Client: Which surface of the target, a DUF3892 domain-containing protein from Microbacterium, does this minibinder cover?

Target: MTLQVMAVRKDHDGNITHLRGAGWEATIERVIGDIDAGRYRYIVLVGGQAADVFVAPATTYWKQHLRTTADTTTRNTLDALPLFSSKDV

Starting binder: SRRERLERAARLLREFLARYGSDPEAFVRNAADQKRFARAIEVFQRAYGRFKLENPGLLSSEFGLALDRLNEALMEFAVRVDAARAAQ

Consultant: Mainly through its third and fourth helices, it covers the target's Thr59 to Trp62 loop, the loop around Asp13, and a stretch from Arg67 to Asp79. Structures and binding changes alike are computed from modelled interfaces, not measured. Each round mutates the template, meaning the best design so far.

Client: What happens with Phe51 to Trp and Val81 to Phe in the binder?

Consultant: Predicted binding is improved, and both mutations enter the template. In helix 4, valine only grazes the target's Tyr61, whereas phenylalanine lies against both Tyr61 and Thr60. That extra coverage is the likelier cause, since position 51 in helix 3 makes no lasting contact either way, but neither mutation is tested alone.

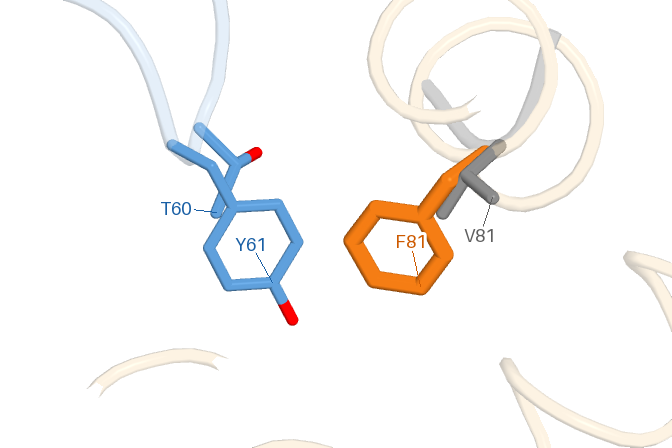
Val81 to Phe beside target Thr60 and Tyr61, with the old side chain gray, the new one orange and target residues blue. In every panel, a dashed line is a polar contact in that particular model; the text follows the consensus of the predictions, so the two can differ.

Client: And Leu53 to Tyr with Leu59 to Ile?

Consultant: Predicted affinity falls sharply. Tyrosine in helix 3 keeps the target's Lys10 and reaches Leu83, but gives up His12 and Gly14. In the binder's loop, isoleucine leaves the target's Asp79 and Ala80 and merely brushes Arg75. Leucine's shape may fit these spots better than a long ring or a chain that branches near the backbone.

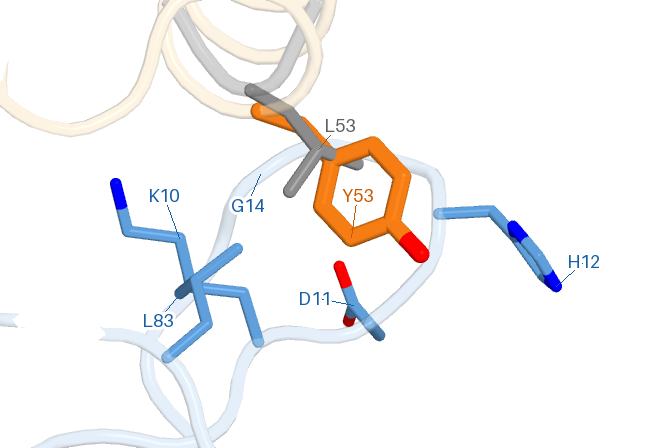
Leu53 to Tyr, with target Lys10, His12, Gly14 and Leu83.

Client: How about Ala78 to Phe and Val79 to Ile, in helix 4?

Consultant: The pair comes out far behind in the prediction. Phe78 meets the target's Tyr61 and Trp62, as alanine does, and position 79 still just skims Thr59. Binder Ile41 gains contact with Tyr61, but binder Phe27, Phe37 and Phe81 all lose it, suggesting that the added bulk crowds an occupied space.

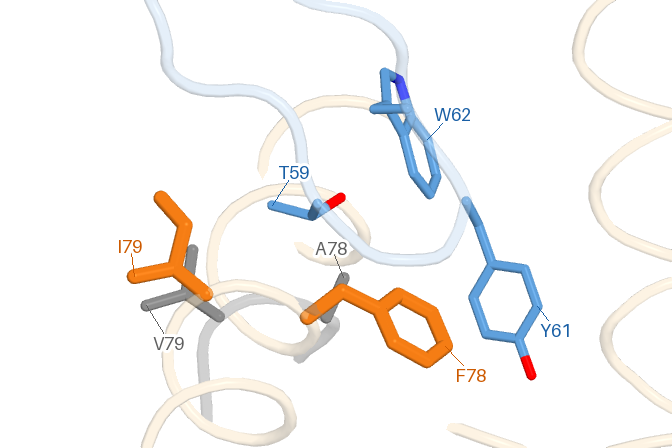
Ala78 to Phe and Val79 to Ile, near target Thr59, Tyr61 and Trp62.

Client: What of Asp82 to Thr and Arg85 to Ala?

Consultant: They are strongly disfavored by the calculation, which cannot place this binder reliably. In the template, both helix 4 residues hydrogen-bond to the target's Thr60, with Asp82 also bonding its backbone and resting on Thr59. Losing that polar anchor is a plausible cause, though the new contacts are unknown.

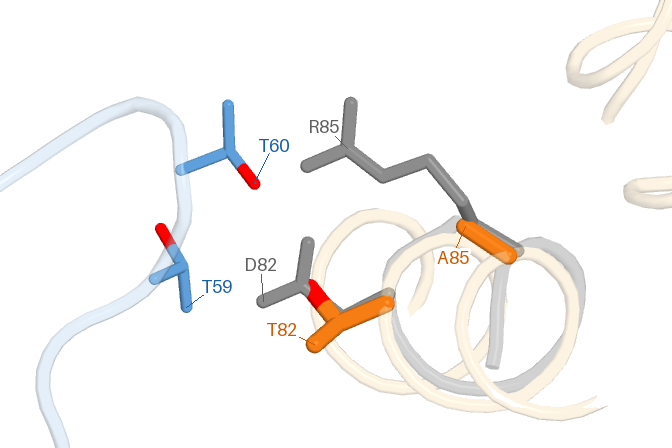
Asp82 to Thr and Arg85 to Ala, with target Thr59 and Thr60.

Client: Next, Gln34 to Tyr and Leu59 to Arg?

Consultant: Predicted binding is greatly reduced. Position 34 in helix 3 stays at the fringe of the target's Tyr61. Arg59 trades leucine's nonpolar contact with target Asp79 and Ala80 for a salt bridge to Asp79, but brings positive charge near Lys10. Binder Arg50 also loses its backbone hydrogen bond to target Asp13. The salt bridge apparently cannot offset the costs.

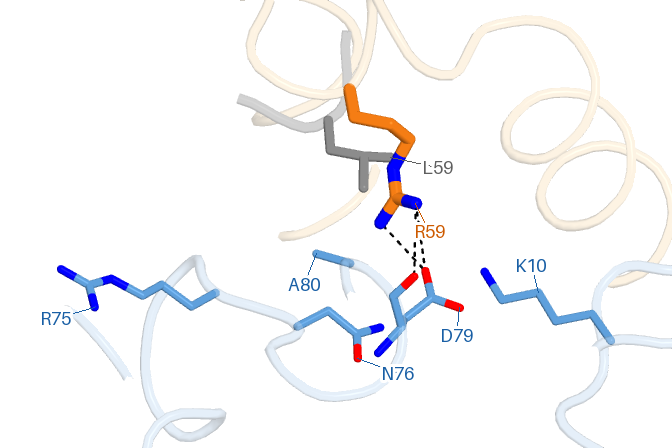
Leu59 to Arg, with target Lys10, Asp79 and Ala80.

Client: Leu74 to Pro together with Phe81 to Tyr?

Consultant: That design falls far behind in the prediction. Pro74 still meets the target's Trp62, while Tyr81 keeps Tyr61 but loses Thr60. Binder Gln45 also drops its hydrogen bond to the target's Tyr61 backbone. Proline lacks the amide hydrogen a helix needs, so it may distort helix 4, although tyrosine could share the blame.

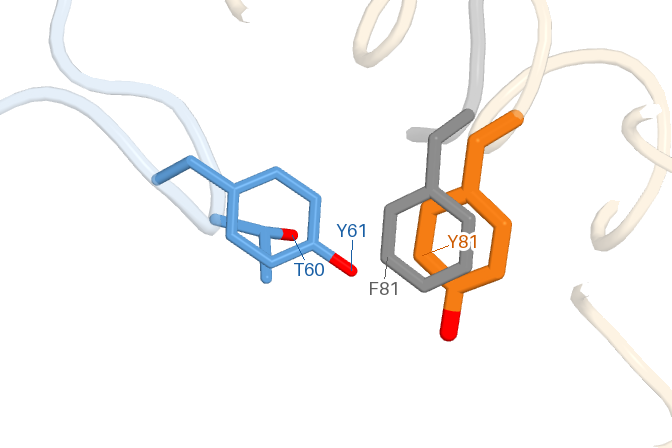
Phe81 to Tyr, beside target Thr60 and Tyr61.

Client: What about Asp68 to Asn and Phe81 to Ser?

Consultant: Predicted binding is essentially unchanged, so the template stays. Position 68 in helix 4 shifts from the target's Arg75 to Asn76, and serine gives up Thr60 and hardly reaches Tyr61. Either the mutations offset each other or the ring at 81 matters less than the first round suggests.

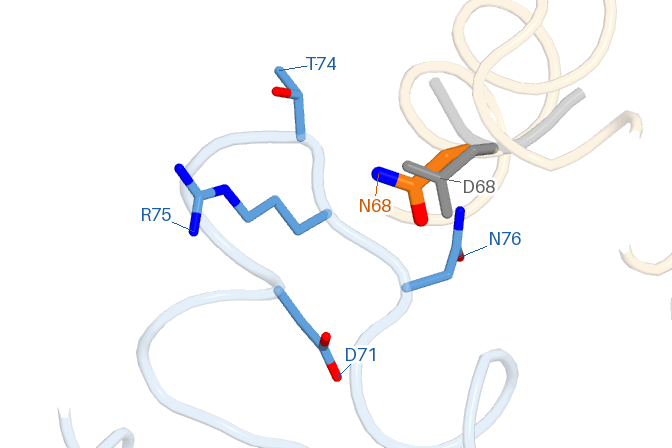
Asp68 to Asn, near target Arg75 and Asn76.

Client: And Phe27 to Leu with Met75 to Gln?

Consultant: They come out about level and are not kept. Leu27, in helix 2, largely withdraws from the target's Tyr61, while binder Ile41 gains contact there. In helix 4, glutamine retains methionine's contact with target Trp62 and exchanges Arg67 for a hydrogen bond to His65. A flexible polar chain of similar length seems acceptable here.

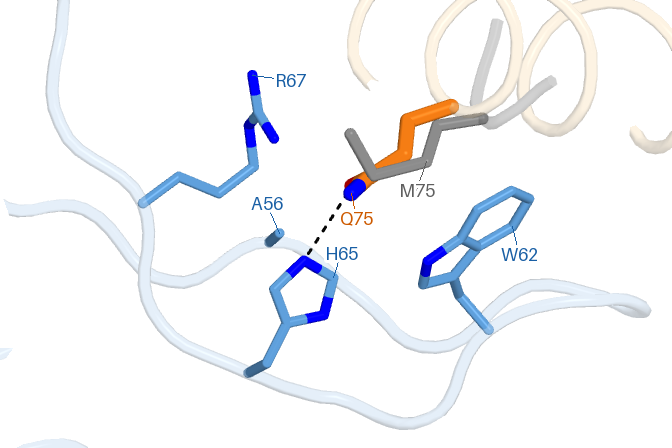
Met75 to Gln, with target Trp62, His65 and Arg67.

Client: How do Pro56 to Arg and Asn71 to Thr fare?

Consultant: Predicted affinity rises, and the template takes both. Proline in the binder's loop has no stable contact, but arginine hydrogen-bonds to the target backbone at Asp79, Ala80 and Leu81 and lies along Leu83. Its guanidinium group suits backbone carbonyls, probably outweighing the nearby positive charge of target Lys10. Position 71 in helix 4 only grazes target Trp62 either way, so arginine is the likelier contributor.

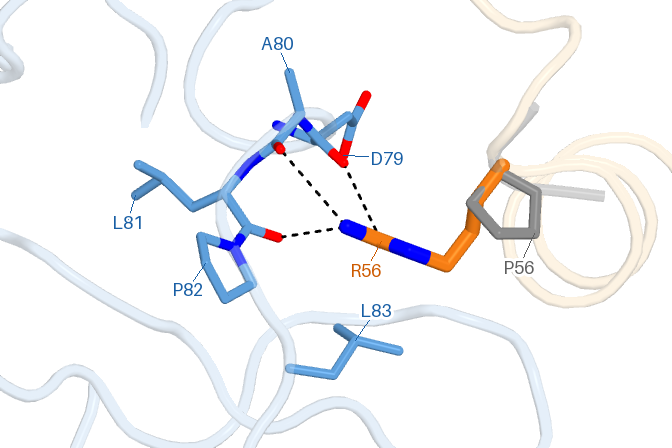
Pro56 to Arg, beside target Asp79, Ala80, Leu81 and Leu83.

Client: Then Gln45 to Lys and Ser60 to Gly?

Consultant: The calculation shows no real preference, and the template stands. Lysine in helix 3 does what glutamine does, hydrogen-bonding to the target's Tyr61 backbone and leaning on Trp62. Glycine in the loop sheds only a faint contact with target Arg75.

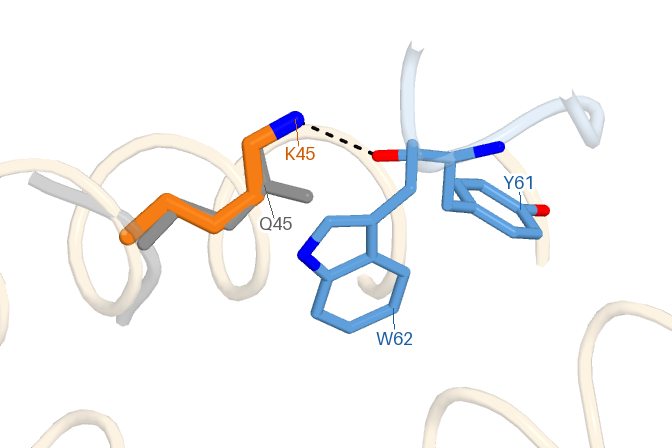
Gln45 to Lys, with target Tyr61 and Trp62.

Client: What if Gln45 goes to Arg, and Lys52 to Arg?

Consultant: Predicted binding is reduced. Arg52 in helix 3 preserves lysine's salt bridge to the target's Asp79. Arg45 stays against Trp62 but loses the Tyr61 backbone bond, perhaps because its broader tip fits poorly. Binder Leu59, Leu65 and Met75 also slip off target Asp79, Arg75 and Arg67, respectively.

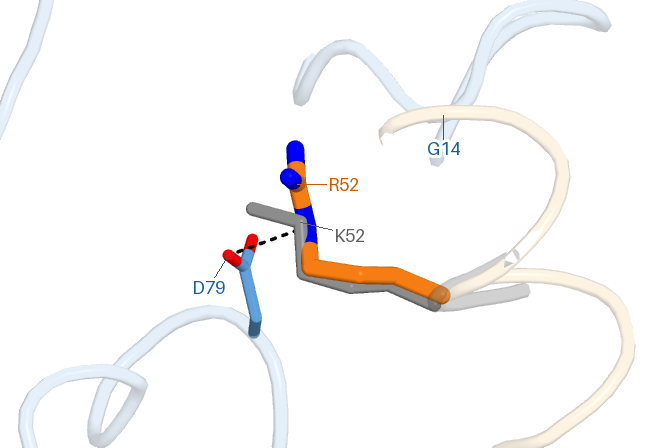
Lys52 to Arg, near target Gly14 and Asp79.

Client: Ala40 to Ile and Ile41 to Leu, both in helix 3?

Consultant: Predicted affinity holds about steady, leaving the template as it is. Position 40 stays off the target, and leucine covers the target's Tyr61 and Trp62 as isoleucine does. Either greasy side chain appears to suit these rings.

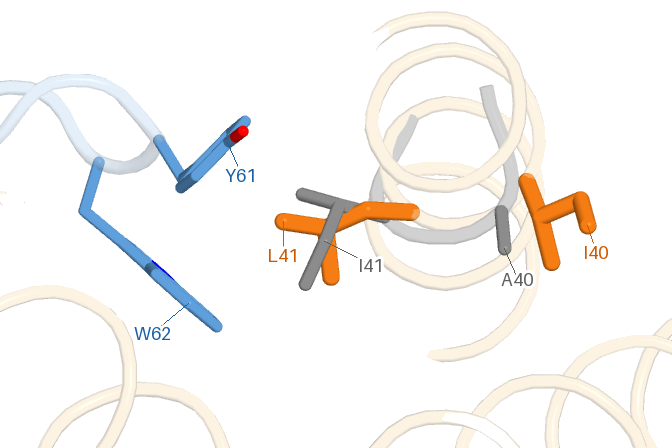
Ala40 to Ile and Ile41 to Leu, with target Tyr61 and Trp62.

Client: And Arg46 to Pro with Arg50 to His, in the same helix?

Consultant: The prediction is roughly a tie, so neither is adopted. Proline mostly lets go of the target's Asp13. His50 replaces arginine's salt bridge with hydrogen bonds to Asp13 and the target's His12 backbone, which may compensate. The contacts don't explain why this helix tolerates proline.

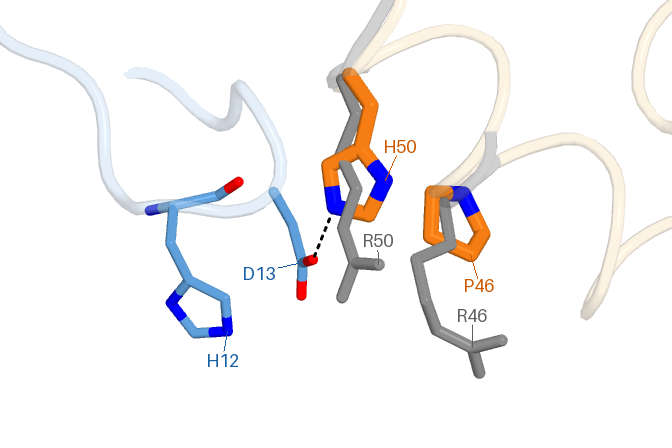
Arg46 to Pro and Arg50 to His, beside target His12 and Asp13.

Client: What comes of Leu59 to Gly and Glu72 to Thr?

Consultant: This pair is disfavored by the calculation. Glycine has no side chain to cover the target's Asp79 and Ala80, and only brushes Arg75. In helix 4, threonine loses glutamate's marginal contacts with target Arg67 and Thr72. The missing leucine looks like the greater loss.

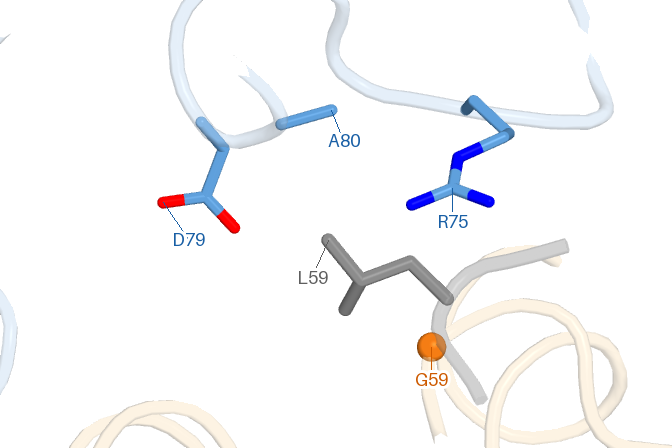
Leu59 to Gly, with target Arg75, Asp79 and Ala80.

Client: How about Gln45 to Phe and Phe81 to Arg?

Consultant: Predicted affinity falls steeply, with no trustworthy binding arrangement. Phenylalanine's side chain cannot supply glutamine's hydrogen bond to the target's Tyr61 backbone, and arginine puts a charge where a ring covers Thr60 and Tyr61. Either could be responsible.

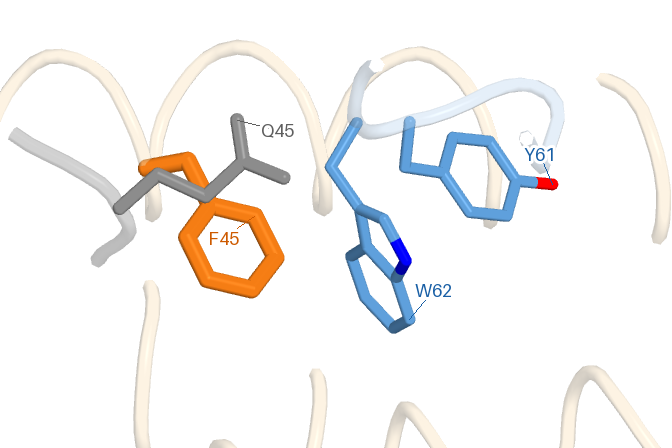
Gln45 to Phe, near target Tyr61 and Trp62.

Client: Met75 to Pro with Arg85 to Ile?

Consultant: Predicted binding is much reduced. Proline keeps the target's Trp62 but loses His65 and Arg67, and may bend helix 4. Isoleucine gives up the hydrogen bond to target Thr60, and binder Gln45 again loses its bond to the Tyr61 backbone.

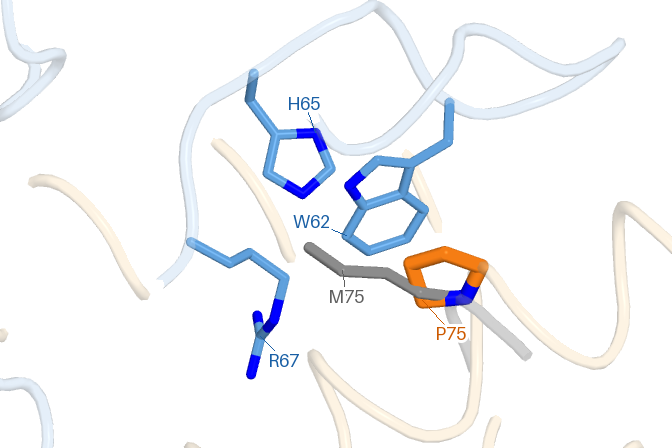
Met75 to Pro, with target Trp62, His65 and Arg67.

Client: And Glu72 to Tyr with Asp82 to Ser?

Consultant: They come out behind in the prediction. Tyrosine goes beyond glutamate's light touch, settling against the target's Arg67 and Asp71 and hydrogen-bonding to Asp71. Serine, however, loses aspartate's whole hold on target Thr59 and Thr60, which probably outweighs that gain.

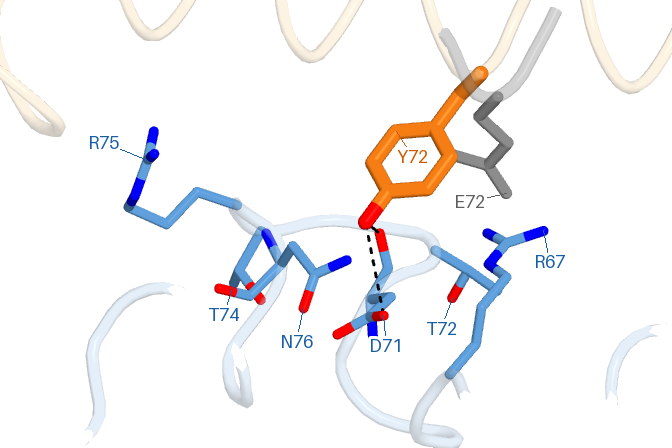
Glu72 to Tyr, with target Arg67, Asp71 and Thr72.

Client: What about Arg56 to Leu and Ser60 to Leu?

Consultant: Predicted affinity falls. Leu56 still touches the target's Leu83, but its side chain cannot bond to the backbone from Asp79 to Leu81. Leu60 only skims target Thr74 and Arg75, much as serine skims Arg75. This supports the idea that arginine helps through its hydrogen bonds.

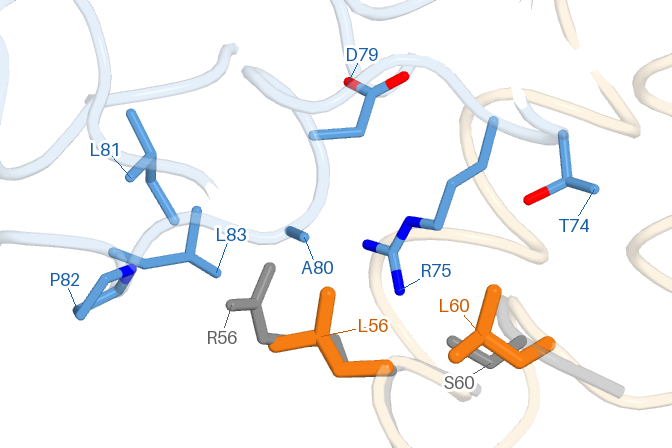
Arg56 to Leu and Ser60 to Leu, with target Thr74, Arg75 and Asp79 through Leu83.

Client: Which design is best overall?

Consultant: The one carrying Phe51 to Trp, Pro56 to Arg, Asn71 to Thr and Val81 to Phe. It comes out ahead of the start in the prediction, with a confidently modelled interface.

Final binder: SRRERLERAARLLREFLARYGSDPEAFVRNAADQKRFARAIEVFQRAYGRWKLENRGLLSSEFGLALDRLTEALMEFAVRFDAARAAQ

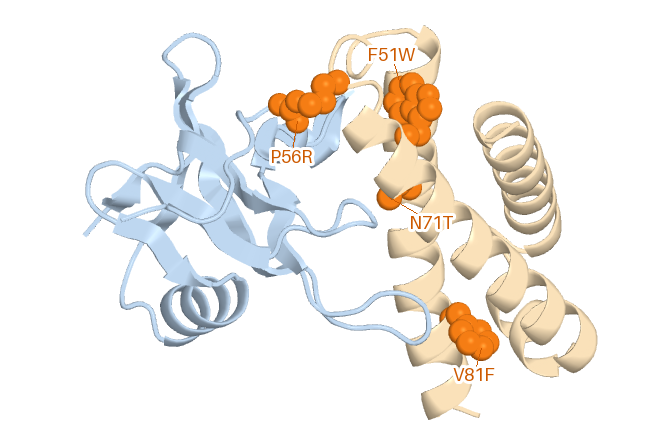
The whole final complex, with the target pale blue, the binder pale orange and side chains that differ from the start as orange spheres.

Client: So what does this target want from a binder?

Consultant: The predictions favor a mostly nonpolar cradle for the target's Tyr61 and Trp62, built from binder Phe37, Ala38, Ile or Leu41, Leu74, Met or Gln75, a small Ala78 and Phe81, though that last ring may be dispensable. Around it they favor hydrogen bonds: binder Gln or Lys45 to the target's Tyr61 backbone, Asp82 and Arg85 to Thr60, and Arg56 to the backbone from Asp79 to Leu81. They also favor leucines at binder 53 and 59, a positive residue at 52 facing target Asp79, and arginine or histidine at 50 facing Asp13.

Because mutations come in pairs, individual blame is inferred. Still, the predictions disfavor designs with bulk at binder 78, proline at 74 or 75, arginine or phenylalanine at 45, a replacement for either leucine at 53 or 59, or loss of the polar side chains at 56, 82 and 85.